Substitutions in a minibinder against haloacid dehalogenase-like hydrolase domain-containing protein 2

The target was haloacid dehalogenase-like hydrolase domain-containing protein 2 from a Marinimicrobia bacterium.

Target sequence: MERINTLSQPKAFLFDLDGVFYISGKLIFGGPDAIALLREKKIPFRIVTNTTTKTRKQLTLQLNNLGLAVREDEIVTAGQAGVIHLRKCGSPPCYLLISEELREDYAEFDCGNQKPEYVVMGDRGHDWTYDDMNKVFRLMMDGAELLALHKGKYFQVSDGLDLDIGAIVTGLEYATGKKAITLGKPNKEFFKAALDDLGCTPNDIVMVGDDLINDIGGAQSLGIKSVLVKTGKYRKKLLEKSDIVPDAIMDSIAELAILL

Starting binder sequence: SEAERQIAALDARYDAALEELNDQKEEVFDQIEEVFASSEFDQELLQELEARLDELEAERDEAAEQYIERLFAIQAEAAAAANS

Backbone model:
Amino acid sequence: MERINTLSQPKAFLFDLDGVFYISGKLIFGGPDAIALLREKKIPFRIVTNTTTKTRKQLTLQLNNLGLAVREDEIVTAGQAGVIHLRKCGSPPCYLLISEELREDYAEFDCGNQKPEYVVMGDRGHDWTYDDMNKVFRLMMDGAELLALHKGKYFQVSDGLDLDIGAIVTGLEYATGKKAITLGKPNKEFFKAALDDLGCTPNDIVMVGDDLINDIGGAQSLGIKSVLVKTGKYRKKLLEKSDIVPDAIMDSIAELAILL
Amino acid sequence: SEAERQIAALDARYDAALEELNDQKEEVFDQIEEVFASSEFDQELLQELEARLDELEAERDEAAEQYIERLFAIQAEAAAAANS
């Protein structure tokens, strides 16, 4: 069931990247034309992505090399959402357990010798140790908040599945009795960071995504109207069984004009 | 009008093609779920299933491109007829 008739033109868009604009390193047909249409109509947008393996600069370069003409300031990663969140908290001192690529972006928050008010946890691959986890535990028991850049369970490698940071975050929540602030879709804090970056309210904006839970459900938790595309992670079976009901469905990003 | 009938027929064919591709994609997703539910994780099968998803998305893109090209041709012919 498609609900295109229930939407009016928004003042801005949020878009997922994977499954909406590209899959496996190739652009989805119609993506560049969709961006060109938004430029013509002067409608701002943000690409909101759970991608953790690339910085905004790297993503911007990659997308432009593929022919999708986007700017770095139009991309919101979990890393950037964390920076936005911490700045709104007054740029508190943080204990940083993040990838080397993100350290420059978080330098203003580095606690140094100060007592940290936050611990920021992101991807560290195989660099995690008991001592790292125990340090975070002690900081949390002493009052620090945990800001997790994501809470993924596992990821695919060449010979199977490896454990992801979400197991560590969940273990710390269990041990301390405290909840982490988690970024990345479907978390409200991630979408709120994107709205703040655009200067928009939920009523101003439409989210377009391929993931019923992370994109559609996530956006709707803040009252953002949402459109499901049938590319990427779209599943008719999941849609039929879910309580999550998109505000509209379109075949692909090539049909963006329907929303305008 | 003739253009409206042509577009309706084109839309019907395109919708049917996409529904078939989505049905095939659904079958692949079901098999991927079985890989993750299995007592023994089959990485090679998962990679084959993911490659199949890539093939289906490529077929979808081709269908979308052909649809847009044909739609434009119908609209251009109708506009030319209206100006004569």
């Amino acid at each position: 069931m498609e609900r295109i008739n229930t939407l009016s033109q928004p003042k801005a868009f949020l878009f997922d990247l994977d499954g909406v604009f590209y899959i496996s390193g190739k652009l989805i047909f119609g993506g560049p034309d969709a961006i060109a249409l938004l430029r013509e109509k002067k409608i701002p947008f943000r690409i909101v992505t759970n991608t953790t393996t690339k910085t905004r600069k790297q993503l911007t370069l990659q997308l432009n090399n593929l022919g999708l003409a986007v700017r770095e300031d139009e991309i919101v990663t979990a890393g950037q959402a964390g920076v936005i969140h911490l700045r709104k908290c007054g740029s508190p001192p943080c204990y940083l357990l993040i990838s080397e690529e993100l350290r420059e972006d978080y330098a203003e928050f580095d606690c140094g010798n100060q007592k940290p008010e936050y611990v920021v946890m992101g991807d560290r691959g195989h660099d995690w140790t008991y001592d790292d986890m125990n340090k975070v535990f002690r900081l949390m028991m002493d009052g620090a908040e945990l800001l997790a850049l994501h809470k993924g369970k596992y990821f695919q490698v060449s010979d199977g599945l490896d454990l992801d940071i979400g197991a560590i975050v969940t273990g710390l929540e269990y041990a301390t009795g405290k909840k982490a602030i988690t970024l990345g879709k479907p978390n409200k804090e991630f979408f709120k960071a994107a709205l703040d970056d655009l200067g928009c309210t939920p009523n101003d904006i439409v989210m377009v995504g391929d993931d019923l839970i992370n994109d559609i459900g996530g956006a709707q938790s803040l009252g953002i109207k949402s459109v499901l595309v049938k590319t990427g992670k779209y599943r008719k079976k999941l849609l039929e069984k879910s309580d999550i009901v998109p505000d509209a469905i379109m075949d692909s990003i090539a049909e963006l004009a329907i929303l305008l | 009008s003739e253009a409206e009938r042509q577009i309706a027929a084109l839309d019907a064919r395109y919708d049917a093609a996409l529904e078939e591709l989505n049905d095939q994609k659904e079958e692949v997703f079901d098999q991927i779920e079985e890989v993750f539910a299995s007592s023994e994780f089959d990485q090679e099968l998962l990679q084959e299933l993911e490659a199949r998803l890539d093939e289906l998305e490529a077929e979808r893109d081709e269908a979308a491109e052909q649809y847009i090209e044909r739609l434009f041709a119908i609209q251009a012919e109708a506009a030319a007829a209206a100006n004569s």

All structures and changes in binding described here were predicted by computation, not measured.

Trial 1 introduced Glu33Met/Glu65Asp into the starting binder, which served as the template, meaning the best design so far. Binder Glu33 had formed a salt bridge with target Arg235, and binder Glu65 had rested against target Phe29. Predicted affinity decreased sharply, and the variant could not be placed reliably on the target. Methionine cannot form a salt bridge and aspartate has less reach than glutamate, so either substitution may have contributed.

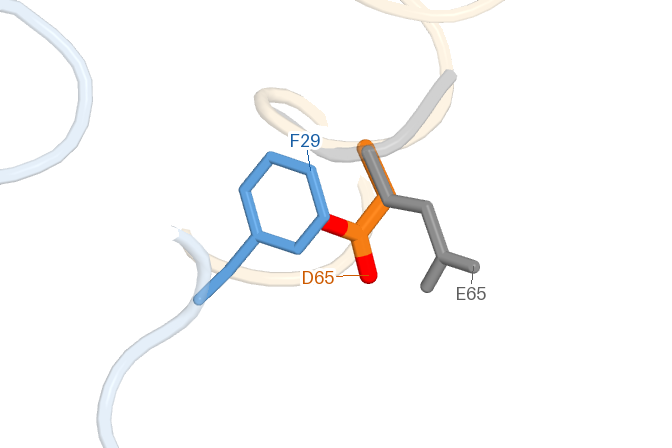
Glu65Asp overlaid on the template's pose beside target Phe29, with the old side chain gray, the new one orange and the target blue. The close-ups each come from a single predicted structure, whose polar contacts are dashed; the discussion ignores those that don't recur across predictions.

Trial 2 tested Glu26Trp/Gln47Phe. Binder Glu26 had lain against target Arg235 and Lys237, pairing with the arginine's charge and hydrogen bonding to the target Lys236 backbone. Binder Gln47 had only grazed target Gln156 and Ser158. The predicted effect was strongly negative, and no dependable binding mode emerged. A bulky, uncharged indole probably suited this basic patch poorly, although it was not tested alone.

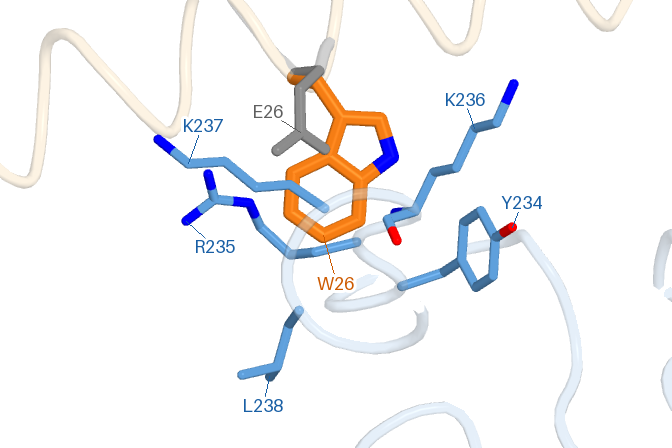
Glu26Trp overlaid on the template's pose, with target residues Tyr234 to Leu238.

In trial 3, Glu19Lys/Glu65Asp replaced the binder glutamates that had formed a salt bridge with target Lys236 and touched target Phe29, respectively. Predicted affinity was much lower, with the binder's placement uncertain. Repulsion between the new lysine and target Lys236 was plausible, but could not be separated from the effect of Glu65Asp.

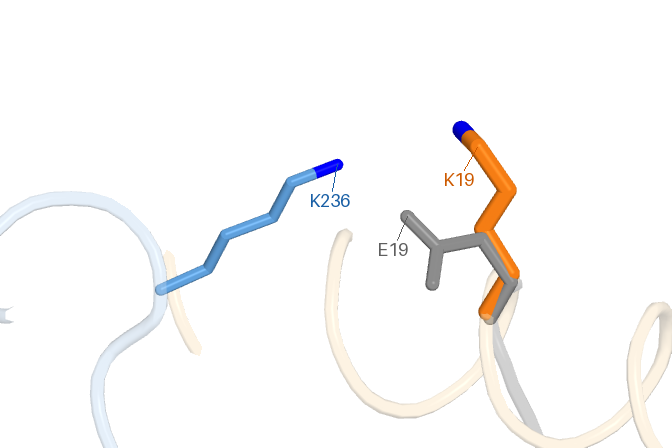
Glu19Lys superimposed on the template's pose near target Lys236.

Trial 4 combined Leu18Phe/Phe29Met/Arg60Glu/Glu65Ala. On the binder's first helix, Leu18 had contacted target Asp251, and the binder's own Phe29 had lain against target Lys233 and Arg235. On its second helix, Arg60 had touched target Lys230 and Thr231 and hydrogen bonded to the target Asp251 backbone, while Glu65 had met target Phe29. A large decrease in predicted affinity followed. No reliable complex was available to explain it, but a glutamate at position 60 could not donate arginine's hydrogen bond and might have repelled target Asp251.

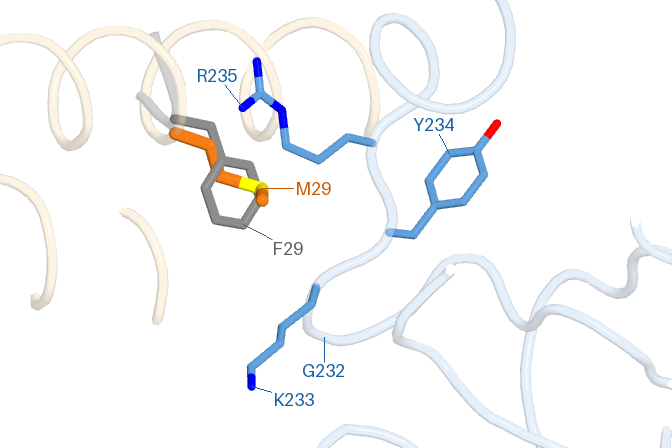
Binder Phe29Met overlaid on the template's pose, with target residues Gly232 to Arg235.

Trial 5 made Leu46Phe/Glu65Asp, at binder positions that had contacted target Gln156 and Phe29, respectively. Predicted affinity was far lower. Binder Phe46 scarcely reached target Gln156, whereas binder Asp65 kept its contact. Elsewhere, the binder lost hydrogen bonds from Glu26 and Glu50, and its Asp61 no longer packed against target Ile28, suggesting a wider shift. Every variant carrying Glu65Asp fared badly, but each had another substitution too.

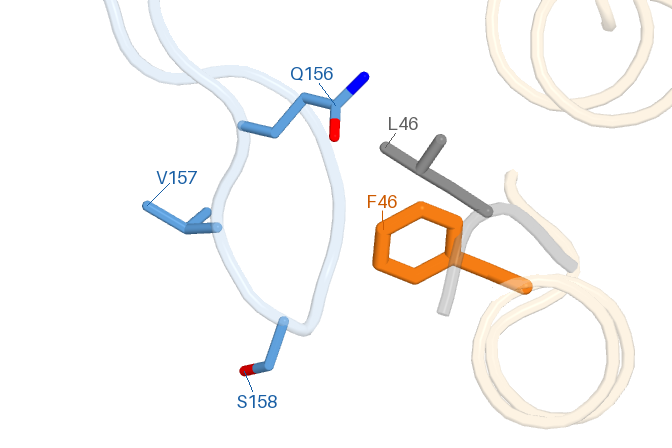
Leu46Phe beside target Gln156, Val157 and Ser158.

Trial 6 examined Glu26Ser/Ala64Leu. Binder Glu26 had engaged the target from Arg235 to Lys237, and binder Ala64 had just brushed target Phe29. The predicted effect was negative. The serine made only faint contact, losing both the salt bridge and the backbone hydrogen bond, and binder Arg60 stopped packing against target Lys230. New packing of the leucine against target Phe29, and of binder Asn22 against target Tyr234, apparently did not compensate.

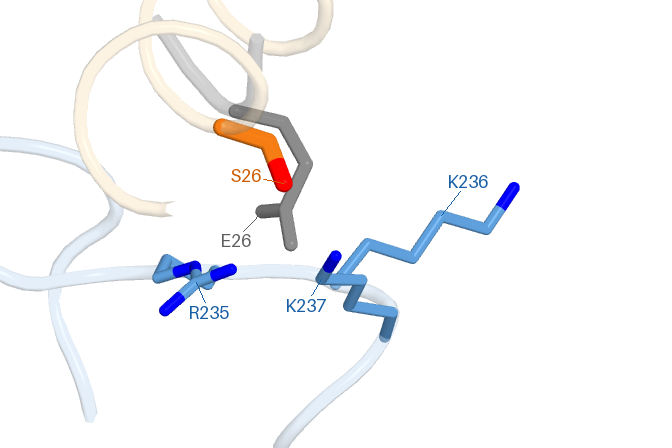
Glu26Ser with target Arg235, Lys236 and Lys237.

Trial 7 introduced Lys25Tyr/Glu57Ser/Arg60Gln/Asp61Ser. Each original binder residue had hydrogen bonded to the target backbone: Lys25 at target Lys230 and Gly232, Glu57 at target Gly232, Arg60 at target Asp251, and Asp61 at target Phe29. Predicted affinity decreased greatly, leaving no well-defined complex. Bonds to a backbone depend on precise reach and direction, which the replacements probably could not collectively reproduce.

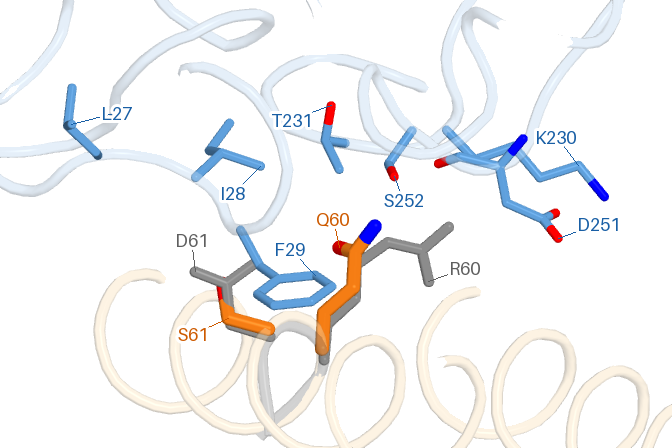
Arg60Gln/Asp61Ser overlaid on the template's pose, with target residues including Ile28, Phe29, Lys230 and Asp251.

In trial 8, the substitutions were Asp15Glu/Lys25Arg/Phe29Tyr/Asp30Gly. Binder Asp15 had sat near the like charge of target Asp251, and binder Lys25 had bonded to the target backbone. Binder Phe29 had leaned on target Lys233 and Arg235, and binder Asp30 had formed salt bridges with target Arg235 and Lys237. The predicted effect was large and negative, and the bound arrangement was unresolved. Glycine removed an acid and may have loosened the helix, though its share of the effect was unknown.

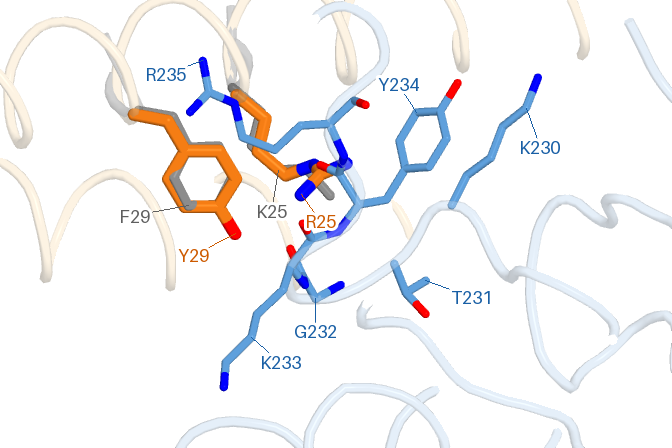
Lys25Arg/Phe29Tyr superimposed on the template's pose, with target residues Lys230 to Arg235.

Trial 9 tested Asn22Asp/Glu33Asp. Binder Asn22 had lightly touched target Lys230 and Tyr234, and binder Glu33 had paired with target Arg235. Predicted affinity increased, and this variant became the template. Binder Asp33 kept the salt bridge, while binder Asp22 only grazed target Lys230. The contacts did not explain the gain, although extra negative charge near that lysine may have helped.

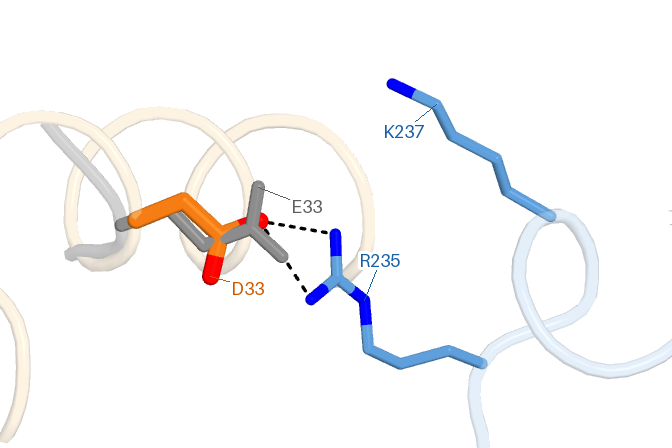
Glu33Asp beside target Arg235 and Lys237.

Trial 10 applied Phe29His/Asp30Ser/Glu65Ile/Ile68Val. Binder Phe29 and Asp30 had engaged target Arg235 and nearby lysines. Binder Glu65 and Ile68 had contacted target Phe29, the isoleucine also reaching target Ile258. Predicted affinity was much lower than the template's, and no trustworthy placement was found. Altering both packing and charge pairing around target Arg235 was a possible cause.

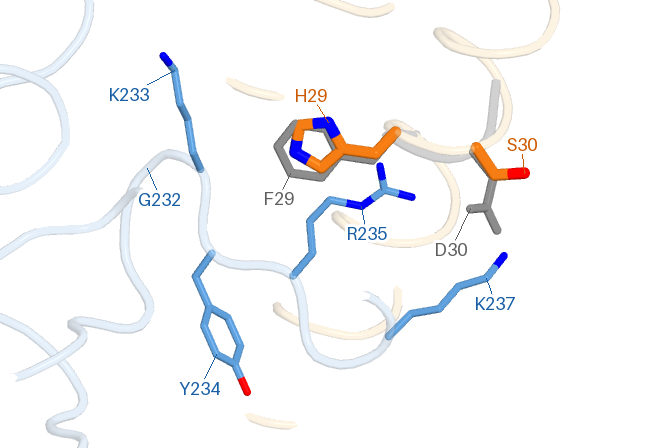
Phe29His/Asp30Ser overlaid on the template's pose, with target residues including Lys233, Arg235 and Lys237.

Trial 11 made Lys25Arg/Glu26Asp. Binder Lys25 had bonded to the backbone of target Lys230 and Gly232, while binder Glu26 had paired with target Arg235, bonded to the target Lys236 backbone and touched target Lys237. Predicted affinity was essentially unchanged, so the template was kept. The arginine preserved the lysine's bonds and added packing and a backbone bond at target Tyr234. The aspartate lost the salt bridge but bonded to the backbone of target Lys236 and Lys237. These gains and losses may have balanced.

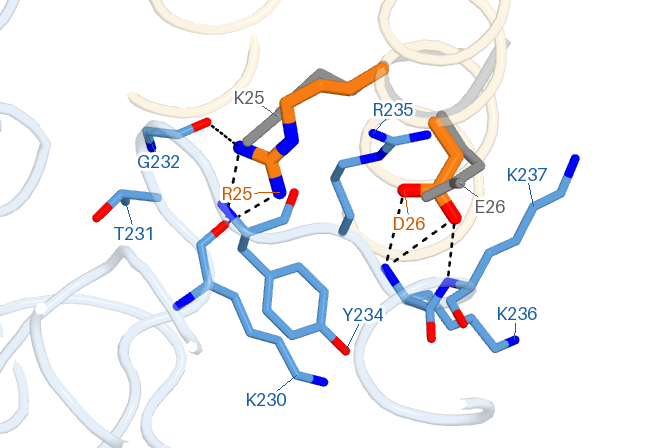
Lys25Arg/Glu26Asp with target residues including Lys230, Gly232 and Tyr234 to Lys237.

Trial 12 combined Leu18Ile/Phe29Leu/Leu46Arg/Glu65Gln. In that order, the original binder residues had rested against target Asp251, target Lys233 and Arg235, target Gln156, and target Phe29. Predicted affinity decreased. The isoleucine hardly reached target Asp251 and the leucine retained only target Arg235, while the glutamine kept its contact. Packing against target Tyr154, Gly160 and Lys237 was also lost elsewhere. Looser packing may have outweighed the gains, which included hydrogen bonds from binder Arg46 to target Gln156 and from binder Tyr14 to target Asp251.

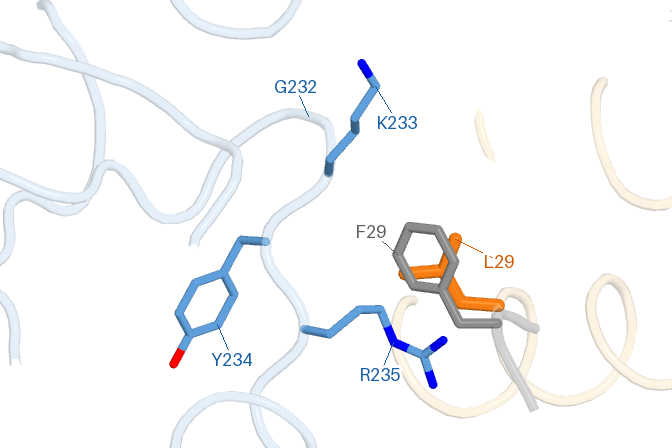
Binder Phe29Leu with target residues Gly232 to Arg235.

Trial 13 introduced Tyr14Lys/Phe41Tyr/Ala64Val/Ile68Met. Binder Tyr14 and Ala64 had made marginal contact with target Asp251 and Phe29, respectively. Phe41, in the binder's loop, had lain against target Gly160 and Leu161, and binder Ile68 against target Phe29 and Ile258. The predicted effect was positive, and all four substitutions entered the template. Binder Lys14 formed a salt bridge with target Asp251, and binder Tyr41 preserved the loop's packing. The valine skimmed target Phe29, Ser252 and Ala254, and the methionine kept only target Phe29. The new charge pair was a likely contributor, especially as binder Asp15 lay near the same target acid, but no variant isolated it.

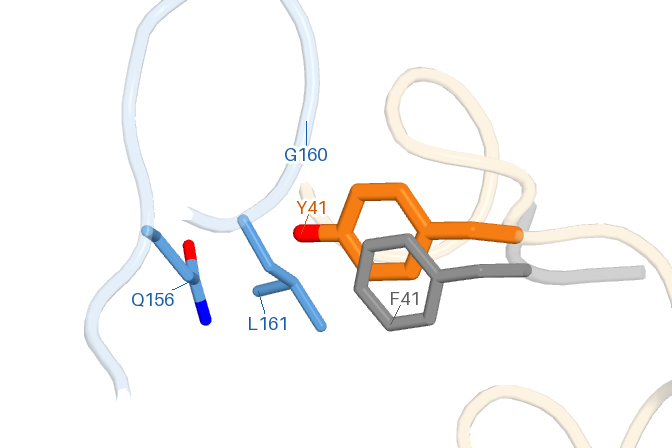
Phe41Tyr beside target Gln156, Gly160 and Leu161.

Trial 14 tested Tyr41Phe/Gln43Asn/Glu50His/Glu65Arg. Binder Tyr41 had contacted target Gly160 and Leu161, and binder Gln43 had bonded to the backbone of target Val157 and Ser158. Binder Glu50 had grazed target Gln156, and binder Glu65 had rested on target Phe29. The predicted effect was about neutral, and the template stood. All these contacts persisted, and the asparagine added packing and a hydrogen bond to target Gln156. Neither the hydroxyl at binder position 41 nor the negative charge at 65 appeared essential in this combination.

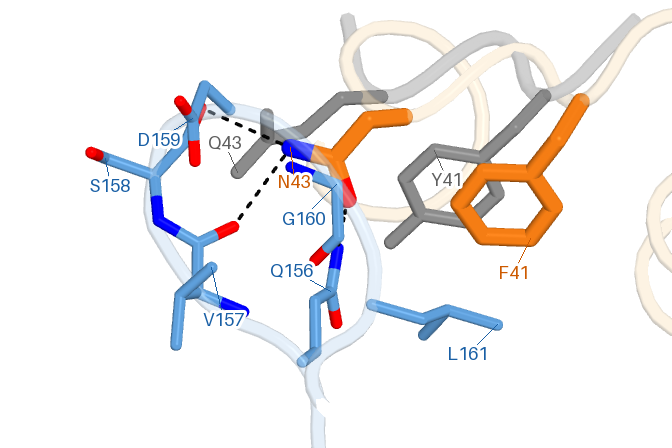
Tyr41Phe/Gln43Asn with target residues Gln156 to Leu161.

The best design overall came from trial 13. It carried Tyr14Lys/Asn22Asp/Glu33Asp/Phe41Tyr/Ala64Val/Ile68Met, and its predicted affinity was higher than that of the starting binder.

Final binder sequence: SEAERQIAALDARKDAALEELDDQKEEVFDQIDEVFASSEYDQELLQELEARLDELEAERDEAVEQYMERLFAIQAEAAAAANS

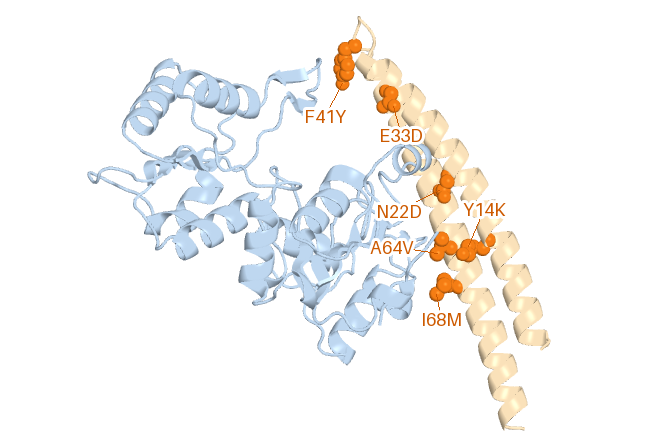
The final complex, with the target pale blue, the binder pale orange and side chains that differ from the start as orange spheres.

Because substitutions were always made in groups, the preferences of single positions remained inferences. The predictions favored acids at binder positions 19, 26, 30 and 33, facing target Arg235 to Lys237, with binder Phe29 lying against that arginine. They also favored side chains able to hydrogen bond to the target backbone: on the binder, lysine or arginine at 25, glutamine or asparagine at 43, and Glu57, Arg60 and Asp61. The preferred design set binder Lys14 and Leu18 beside target Asp251, binder Asp22 near target Lys230, an aromatic ring at 41 against target Gly160 and Leu161, and a nonpolar side chain at 68 against target Phe29. The predictions disfavored combinations that removed or reversed the acidic charges facing the basic patch, replaced binder Leu18, Phe29 or Leu46, shortened binder Glu65, or stripped out the side chains bonded to the target backbone.